# Mutating a minibinder against a DUF190 domain-containing protein

The target is a DUF190 domain-containing protein from Candidatus Altarchaeales.

Target sequence: MEINSKETGTLIAFKLKKEVKSTERTRFFRKLYGCTDKSYYGKYTYKRKGILDDISHRVLIRAVIIVREEDAKELIDFLSDKAEVYVRKVILEEEDNAISEQKE

Starting binder sequence: NEDDEFLYFDEGYNPEVAKAFLPALRFHAEDYENIDVDDYFKQADELEAMLASGNLSEAEQKTAFRKMATLFRKIEEAIEAAEDAEDAQ

In silico complex, binder last:
């Protein structure tokens, strides 16, 4: 039996459930991706962290994300409250090394 | 320049990710009955068949990868436009 050195990631696609209203959609994506707040006529800018800011990930498009297999459960648990999810295991290549090496 | 957006597949084409990504795009596109993406998916399927054939040179493979990335971007733009149109209602 040979052991592969390549890492395994998880591709997650999600789409919001039909009953989710537009204000809930905005709040959901803000919690997921984070947001930039402005205050006092835009003079001060504040970044609010999203869930993805605390895990290594790559976004392919807005609603399709690759994470490390060890982080998939946390992300899926968050998504499943408001979204239907499609989950597929993927083998990471050297081009994906940043996803497997980045923390925080 | 600061307005250029990085497309995931521009730095490297991972066939395993691409195979998972096409169904993910279909998963999203099926929510929109009038979205005009069927030709893009057909072209993407044809490019995957060419890549799987094993008959492409390294240069031809890189060209196919870039064409595939362009198709992915066009499909994504169509999905975003359809989503924005629904939000406007």
């Amino acid at each position: 039996m040979e052991i592969n050195s390549k890492e395994t990631g998880t591709l997650i696609a999600f789409k919001l459930k039909k009953e989710v209203k537009s204000t809930e959609r905005t709040r959901f994506f803000r919690k997921l991706y984070g947001c930039t707040d402005k205050s006092y006529y835009g003079k001060y800018t504040y970044k609010r962290k999203g869930i993805l800011d605390d895990i290594s990930h790559r976004v392919l498009i807005r609603a399709v994300i690759i994470v490390r297999e060890e982080d998939a459960k946390e992300l899926i648990d968050f998504l499943s409250d408001k979204a239907e999810v499609y989950v597929r295991k993927v083998i990471l290549e050297e081009e994906d090394n940043a996803i497997s090496e980045q923390k925080e | 320049n600061e307005d250029d957006e990085f497309l995931y597949f521009d730095e490297g084409y991972n066939p395993e990710v691409a195979k998972a990504f096409l169904p993910a795009l279909r998963f999203h596109a099926e929510d929109y009955e009038n979205i005009d993406v069927d030709d893009y998916f057909k072209q993407a399927d044809e490019l995957e068949a060419m890549l799987a054939s094993g008959n492409l040179s390294e240069a031809e493979q890189k060209t196919a990868f870039r064409k595939m990335a362009t198709l992915f971007r066009k499909i994504e733009e169509a999905i975003e436009a359809a989503e924005d149109a629904e939000d406007a209602q």

All structures and binding changes described here are computed predictions, not measurements.

1. Binder Lys19 grazes target Arg88, and binder Glu30 forms a salt bridge with target Lys15. Does Lys19→Ile + Glu30→Tyr improve predicted binding, or is it a liability? It's a severe liability, and the binder can no longer be placed reliably. Losing the charge pairing with target Lys15 is a plausible cause, though neither mutation is tested alone.

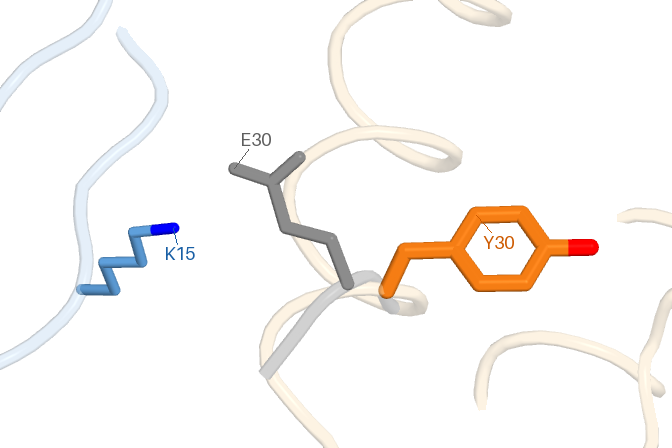
Glu30→Tyr near target Lys15, laid onto the earlier pose, with the old side chain gray, the new one orange and the target blue. Each close-up shows one of several predicted models, with close polar atoms joined by dashes; the description keeps to bonds found in a majority of the models.

2. Binder His28 hydrogen-bonds to the backbone of target Phe14 and Ala63, while binder Asp31 pairs with target Lys15. Before His28→Phe + Asp31→Met goes on an order sheet, is it expected to hurt binding? Yes, predicted binding suffers badly, and no dependable pose emerges. Both replacements are nonpolar, so they probably cannot supply the hydrogen bonds and salt bridge they displace.

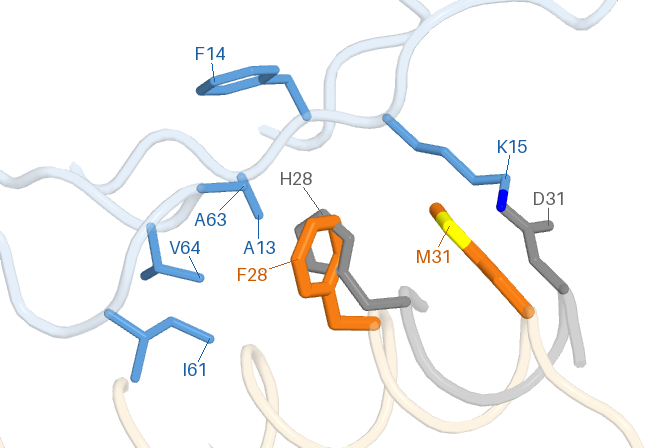
His28→Phe + Asp31→Met beside target Phe14, Lys15 and Ala63.

3. In the binder's second helix, Phe21 rests on target Leu60, Ile61 and Val64, and Pro23 brushes target Tyr86 and Arg88. Can you tell whether Phe21→Ile + Pro23→Gly improves predicted affinity? Yes, it improves, making this the best design so far. Binder Ile21 retains only target Leu60, but binder Glu16 and Glu76 gain hydrogen bonds to the target backbone, and binder Leu25 reaches target Ile61. Removing a proline may let the helix settle differently, although neither mutation can take sole credit.

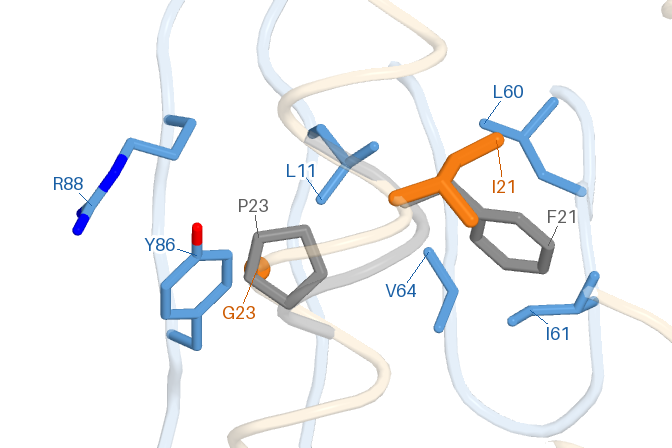
Phe21→Ile + Pro23→Gly with target Leu60, Ile61, Val64 and Tyr86.

4. Binder Asp4 skims target Val59, binder Asn14 hydrogen-bonds to target Ile91 and Asp96, and binder Ala20 sits against target Leu11 and Arg88. Is Asp4→Trp + Asn14→Lys + Ala20→Ile a predicted gain or a liability? It's a major liability, leaving the binding geometry uncertain. Lysine may fail to reproduce asparagine's short-reach hydrogen bonds, and isoleucine may crowd a space that suits alanine.

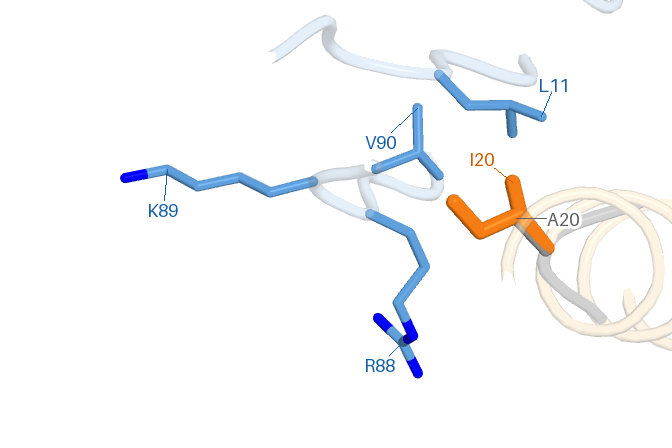
Ala20→Ile laid onto the earlier pose, near target Leu11 and Arg88.

5. Binder His28 now bonds to the backbone of target Phe14 and touches target Ala63; binder Glu5 and Asp87 have no consistent partners. Would Glu5→Asn + His28→Gln + Asp87→Ala hurt modelled binding? No, it's essentially neutral, and is not kept. Binder Gln28 bonds to the backbone of both target residues, suggesting that its amide can stand in for histidine. The other new side chains make little or no contact.

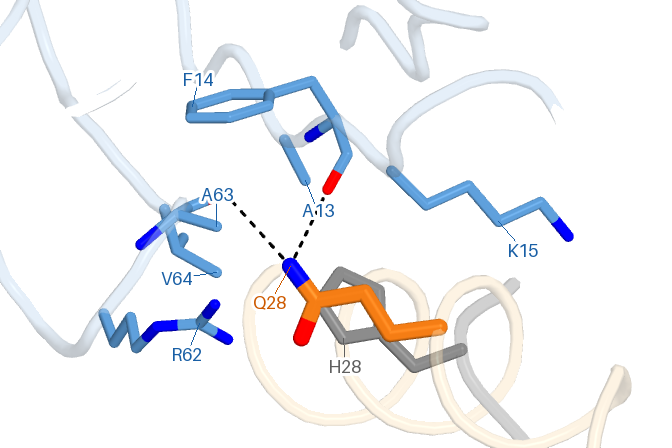
His28→Gln beside target Phe14 and Ala63.

6. Binder Phe27 nestles among target Ala13 to Lys15 and Glu84 to Tyr86. Binder Glu16 and Glu76 bond to the target backbone at Ile91 and Arg62, respectively. Does Glu16→Lys + Phe27→Trp + Glu76→Asp raise predicted affinity? No, it holds steady, and the variant is set aside. Binder Trp27 keeps the same neighbors, so this site seems to accept a larger aromatic ring. Binder Asp76 gains a salt bridge with target Arg62, perhaps offsetting lost hydrogen bonds.

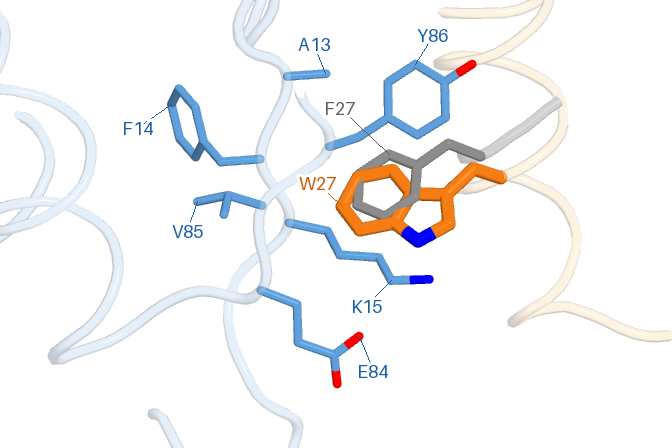
Phe27→Trp among target Ala13, Lys15, Glu84 and Tyr86.

7. Binder Glu16 contacts target Ile91, binder Val17 touches target Val90, and binder Glu83 forms salt bridges with target Arg25 and Arg62. Does Glu16→Gln + Val17→Phe + Glu83→Tyr improve computed binding, or is it a liability? It's a liability. Binder Gln16 still bonds to target Ile91, and binder Phe17 additionally reaches target Ile66, Leu92 and Asp96, but binder Tyr83 merely leans on target Arg25. Lost charge pairing or excess bulk may outweigh the added packing.

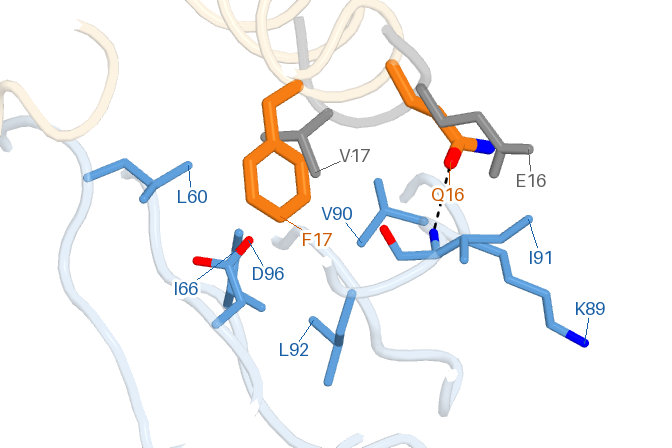
Val17→Phe + Glu16→Gln near target Ile66, Val90 and Ile91.

8. Binder Ala20 meets target Leu11 and Arg88, binder Phe27 lies between target Lys15 and Tyr86, and binder Glu80 touches target Arg62. Before ordering Ala20→Leu + Phe27→Gly + Glu80→Asp, should you expect it to hurt binding? Yes, predicted binding suffers greatly, with no trustworthy placement. Glycine removes a broadly packed ring, which probably matters, and leucine may add crowding.

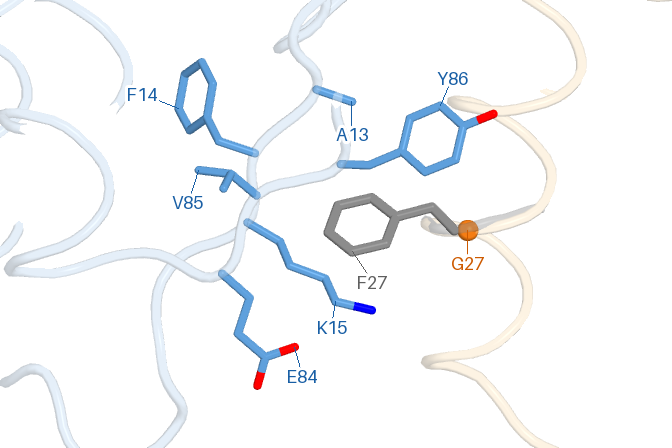
Phe27→Gly laid onto the earlier pose, with target Lys15 and Tyr86.

9. Binder Asn1 grazes target Tyr33, and binder Ala24 fits against target Val64 and Tyr86. Can you say whether Asn1→Met + Ala24→Met improves predicted affinity? No, it drops. Binder Met24 extends to target Ala13, Phe14 and Lys15, the pose shifts, and binder Asn14 and Glu16 lose hydrogen bonds. The longer side chain may lever the helix out of position.

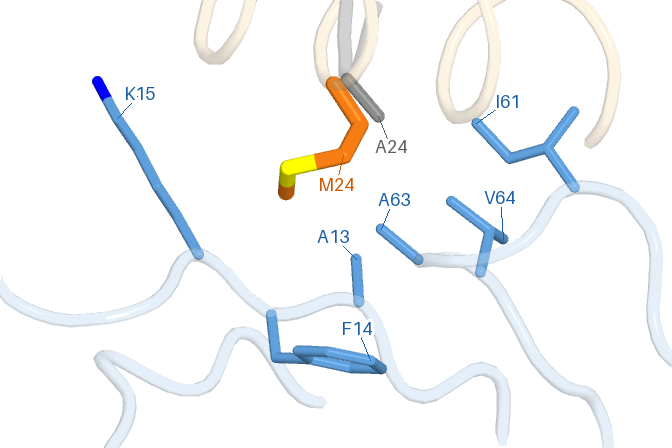
Ala24→Met near target Ala13, Lys15 and Val64, with the old binder laid onto the new pose.

10. Binder loop residues Glu5 and Gly12 lack lasting contacts, while binder Glu16 bonds to the backbone of target Ile91. Does Glu5→Asn + Gly12→Asn + Glu16→Ser help predicted binding or hinder it? It helps, and this becomes the best design so far. Binder Ser16 preserves the hydrogen bond, binder Asn5 brushes target Val59 and Leu60, and binder Asn12 skims target Glu95. These small contact changes do not clearly explain the gain.

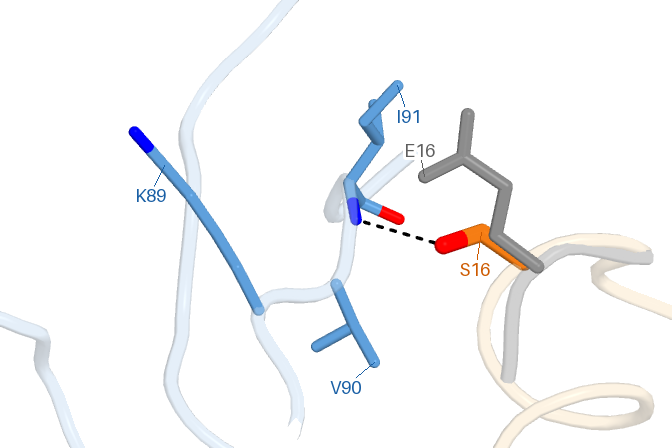
Glu16→Ser beside target Lys89, Val90 and Ile91.

11. Binder Lys19 now has no regular partner, binder Leu25 rests on target Ile61, and binder Glu30 pairs with target Lys15. Is Lys19→Ile + Leu25→Ala + Glu30→Asp expected to hurt binding? Yes, predicted binding falls sharply. Binder Ile19 only grazes target Arg88, and both shortened side chains lose their partners. Aspartate keeps the charge but apparently lacks the reach, although the other mutations may share the blame.

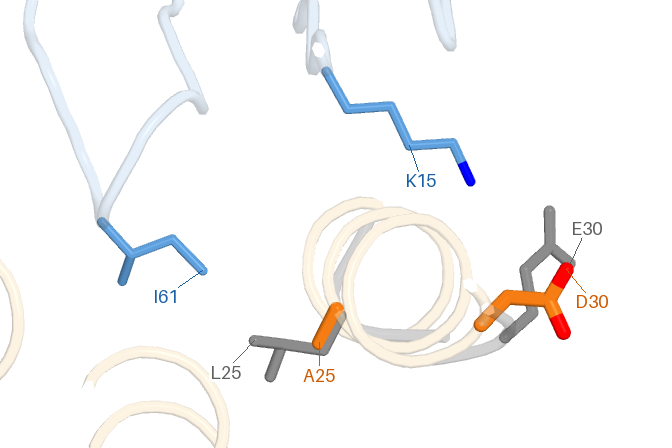
Glu30→Asp + Leu25→Ala with target Lys15 and Ile61.

12. Binder Leu7 makes no stable contact, binder Ser16 bonds to target Ile91, and binder His28 touches target Ala63. Would Leu7→Phe + Ser16→Val + His28→Tyr improve modelled affinity? No, it drops steeply. Binder Tyr28 packs more widely and bonds to the backbone of target Phe14 and Ala63, but binder Val16 trades its hydrogen bond for contact with target Val90. That loss, or strain from fitting the larger ring, could be responsible.

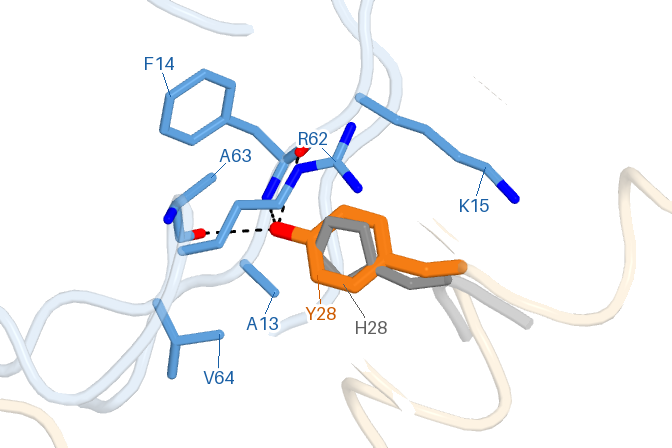
His28→Tyr among target Phe14, Lys15, Ala63 and Val64.

13. Binder Ala20 touches target Leu11, and binder Glu83 forms a salt bridge with target Arg62. Does Ala20→Thr + Glu83→Arg improve predicted binding, or is it a liability? It's a serious liability. Binder Thr20 also meets target Arg88 and Val90, while binder Asn14 and Ser16 lose their bonds to target Ile91. Binder Arg83 puts positive charge near target Arg25 and Arg62, so repulsion and crowding may both contribute.

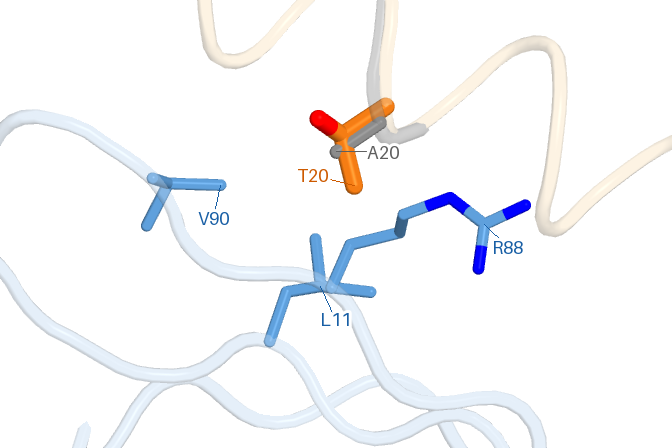
Ala20→Thr against target Leu11, Arg88 and Val90.

14. Binder Leu7 has no steady partner, and binder Ala20 rests on target Leu11. Before Leu7→Phe + Ala20→Gln is ordered, is it predicted to hurt binding? Yes, computed binding suffers. Binder Phe7 scarcely reaches target Leu60, while binder Gln20 adds contact with target Arg88 and Val90 and a hydrogen bond to target Tyr86. Close approach of the helix may matter more here than extra contacts.

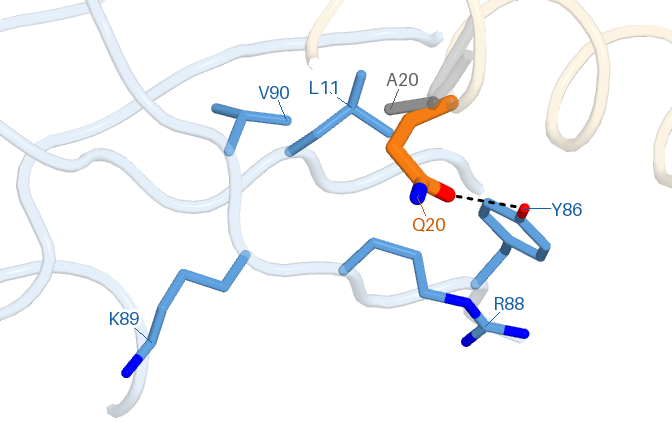
Ala20→Gln near target Leu11, Tyr86 and Arg88.

15. In the binder's fourth helix, Glu76 contacts target Ile61 and Arg62, and the same helix's Glu80 and Glu83 also engage that arginine. Can you tell whether Glu76→Asn + Glu80→Leu + Glu83→Gly improves predicted affinity? No, it stays about level, and the variant is not kept. Binder Leu80 still lies against target Arg62, but the hydrogen bond and salt bridge to that residue vanish, suggesting that they are dispensable.

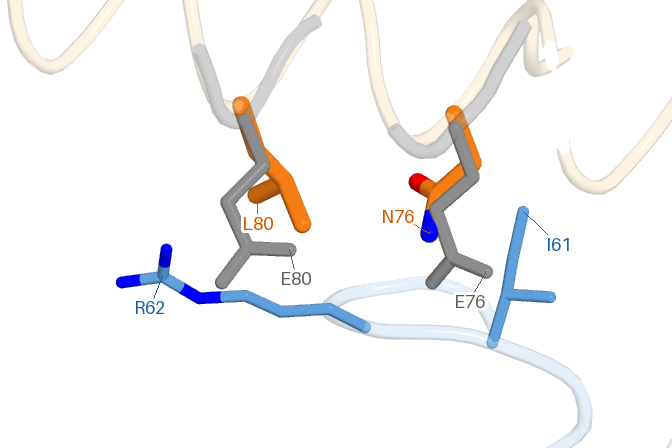
Glu76→Asn + Glu80→Leu beside target Ile61 and Arg62.

16. Binder Ile21 touches target Leu60, binder His28 touches target Ala63, and binder Ala69 has no lasting contact. Is Ile21→Phe + His28→Leu + Ala69→Phe a help or a liability? It improves predicted binding and becomes the best design so far. The restored binder Phe21 covers target Leu60, Ile61 and Val64, binder Leu28 stays on target Ala63, and binder Phe69 finds no partner. Binder Tyr8 also gains a hydrogen bond to target Asp96. Better hydrophobic packing may contribute, but removing Phe21 accompanied an earlier gain, so the ring alone cannot be credited.

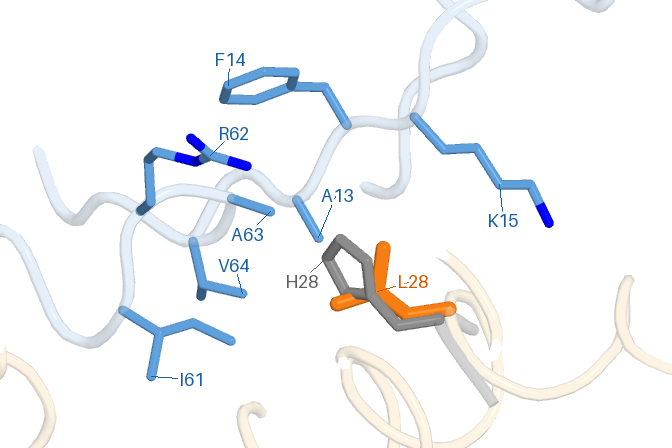
His28→Leu near target Phe14, Lys15 and Ala63.

17. Binder Ala24 sits on target Val64 and Tyr86, binder Leu28 on target Ala63, and binder Glu76 on target Ile61. Would Ala24→Lys + Leu28→Tyr + Glu76→Ala hurt modelled binding? Yes, heavily, and no reliable pose remains. A long, charged lysine probably suits alanine's snug, largely nonpolar site poorly, and tyrosine may compound the crowding.

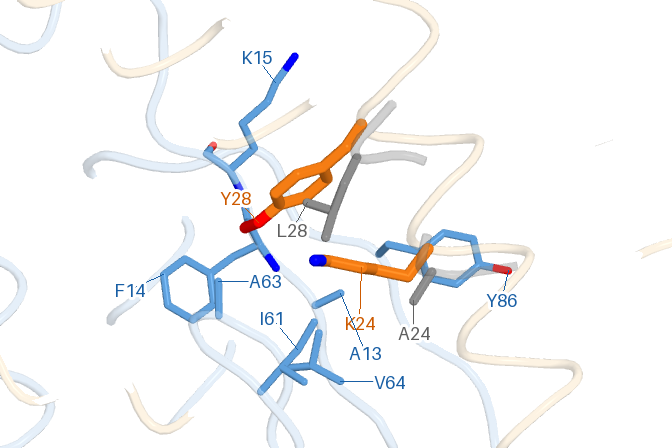
Leu28→Tyr + Ala24→Lys laid onto the earlier pose, with target Ala63, Val64 and Tyr86.

18. Binder Asn5 now touches target Ile61 and bonds to the backbone of target Arg62, binder Phe9 rests on target Leu60, and binder Ala24 meets target Val64 and Tyr86. Does Asn5→Ser + Phe9→Gly + Ala24→Val raise predicted affinity? No, it drops a long way. Binder Val24 adds target Ala13, but binder Ser5 and Gly9 lose contact, and binder Tyr8 leaves target Arg58 and Leu60. Glycine may loosen the first helix while valine crowds the second.

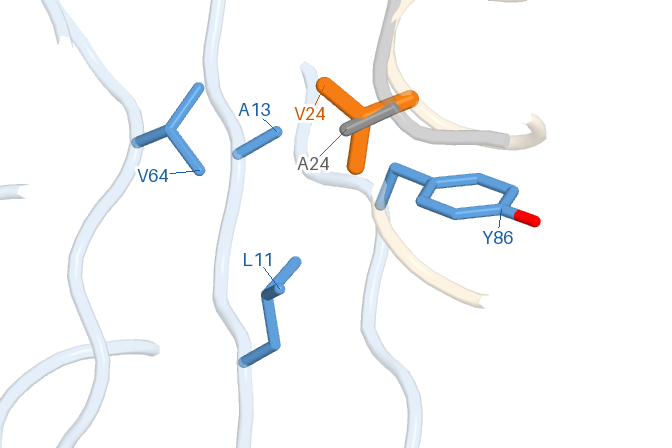
Ala24→Val beside target Ala13, Val64 and Tyr86.

The best design overall is variant 16, which is predicted to bind far better than the start and has a confidently modelled interface. It carries Glu5→Asn + Gly12→Asn + Glu16→Ser + Pro23→Gly + His28→Leu + Ala69→Phe.

Final binder sequence: NEDDNFLYFDENYNPSVAKAFLGALRFLAEDYENIDVDDYFKQADELEAMLASGNLSEAEQKTAFRKMFTLFRKIEEAIEAAEDAEDAQ

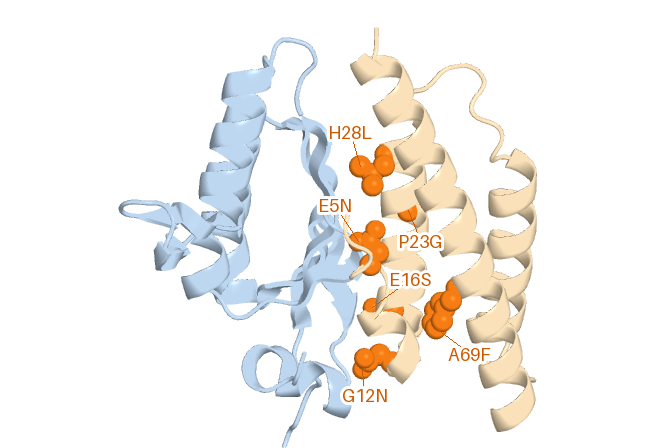
The final complex, with the target pale blue, the binder pale orange and side chains that differ from the start as orange spheres.

The predictions favor a binder whose second helix lies close against the target's strands. That means an aromatic residue at binder position 27, a hydrophobic one at 21 facing target Leu60, and alanine at 20 and 24, where every variant with something larger fares worse. Binder position 28 accepts histidine, glutamine or leucine, whereas phenylalanine and tyrosine appear there only in much poorer variants.

Around this core, the predictions favor binder Glu30 and Asp31 pairing with target Lys15, hydrogen-bonding residues such as binder Asn14 and Ser16 near target Ile91, and binder Tyr8 and Phe9 covering target Leu60. The fourth helix's acidic residues seem more negotiable, but positive charge near target Arg25 and Arg62 is best avoided. Because the mutations come in groups, these preferences are inferences; together they argue against adding bulk merely to gain contacts.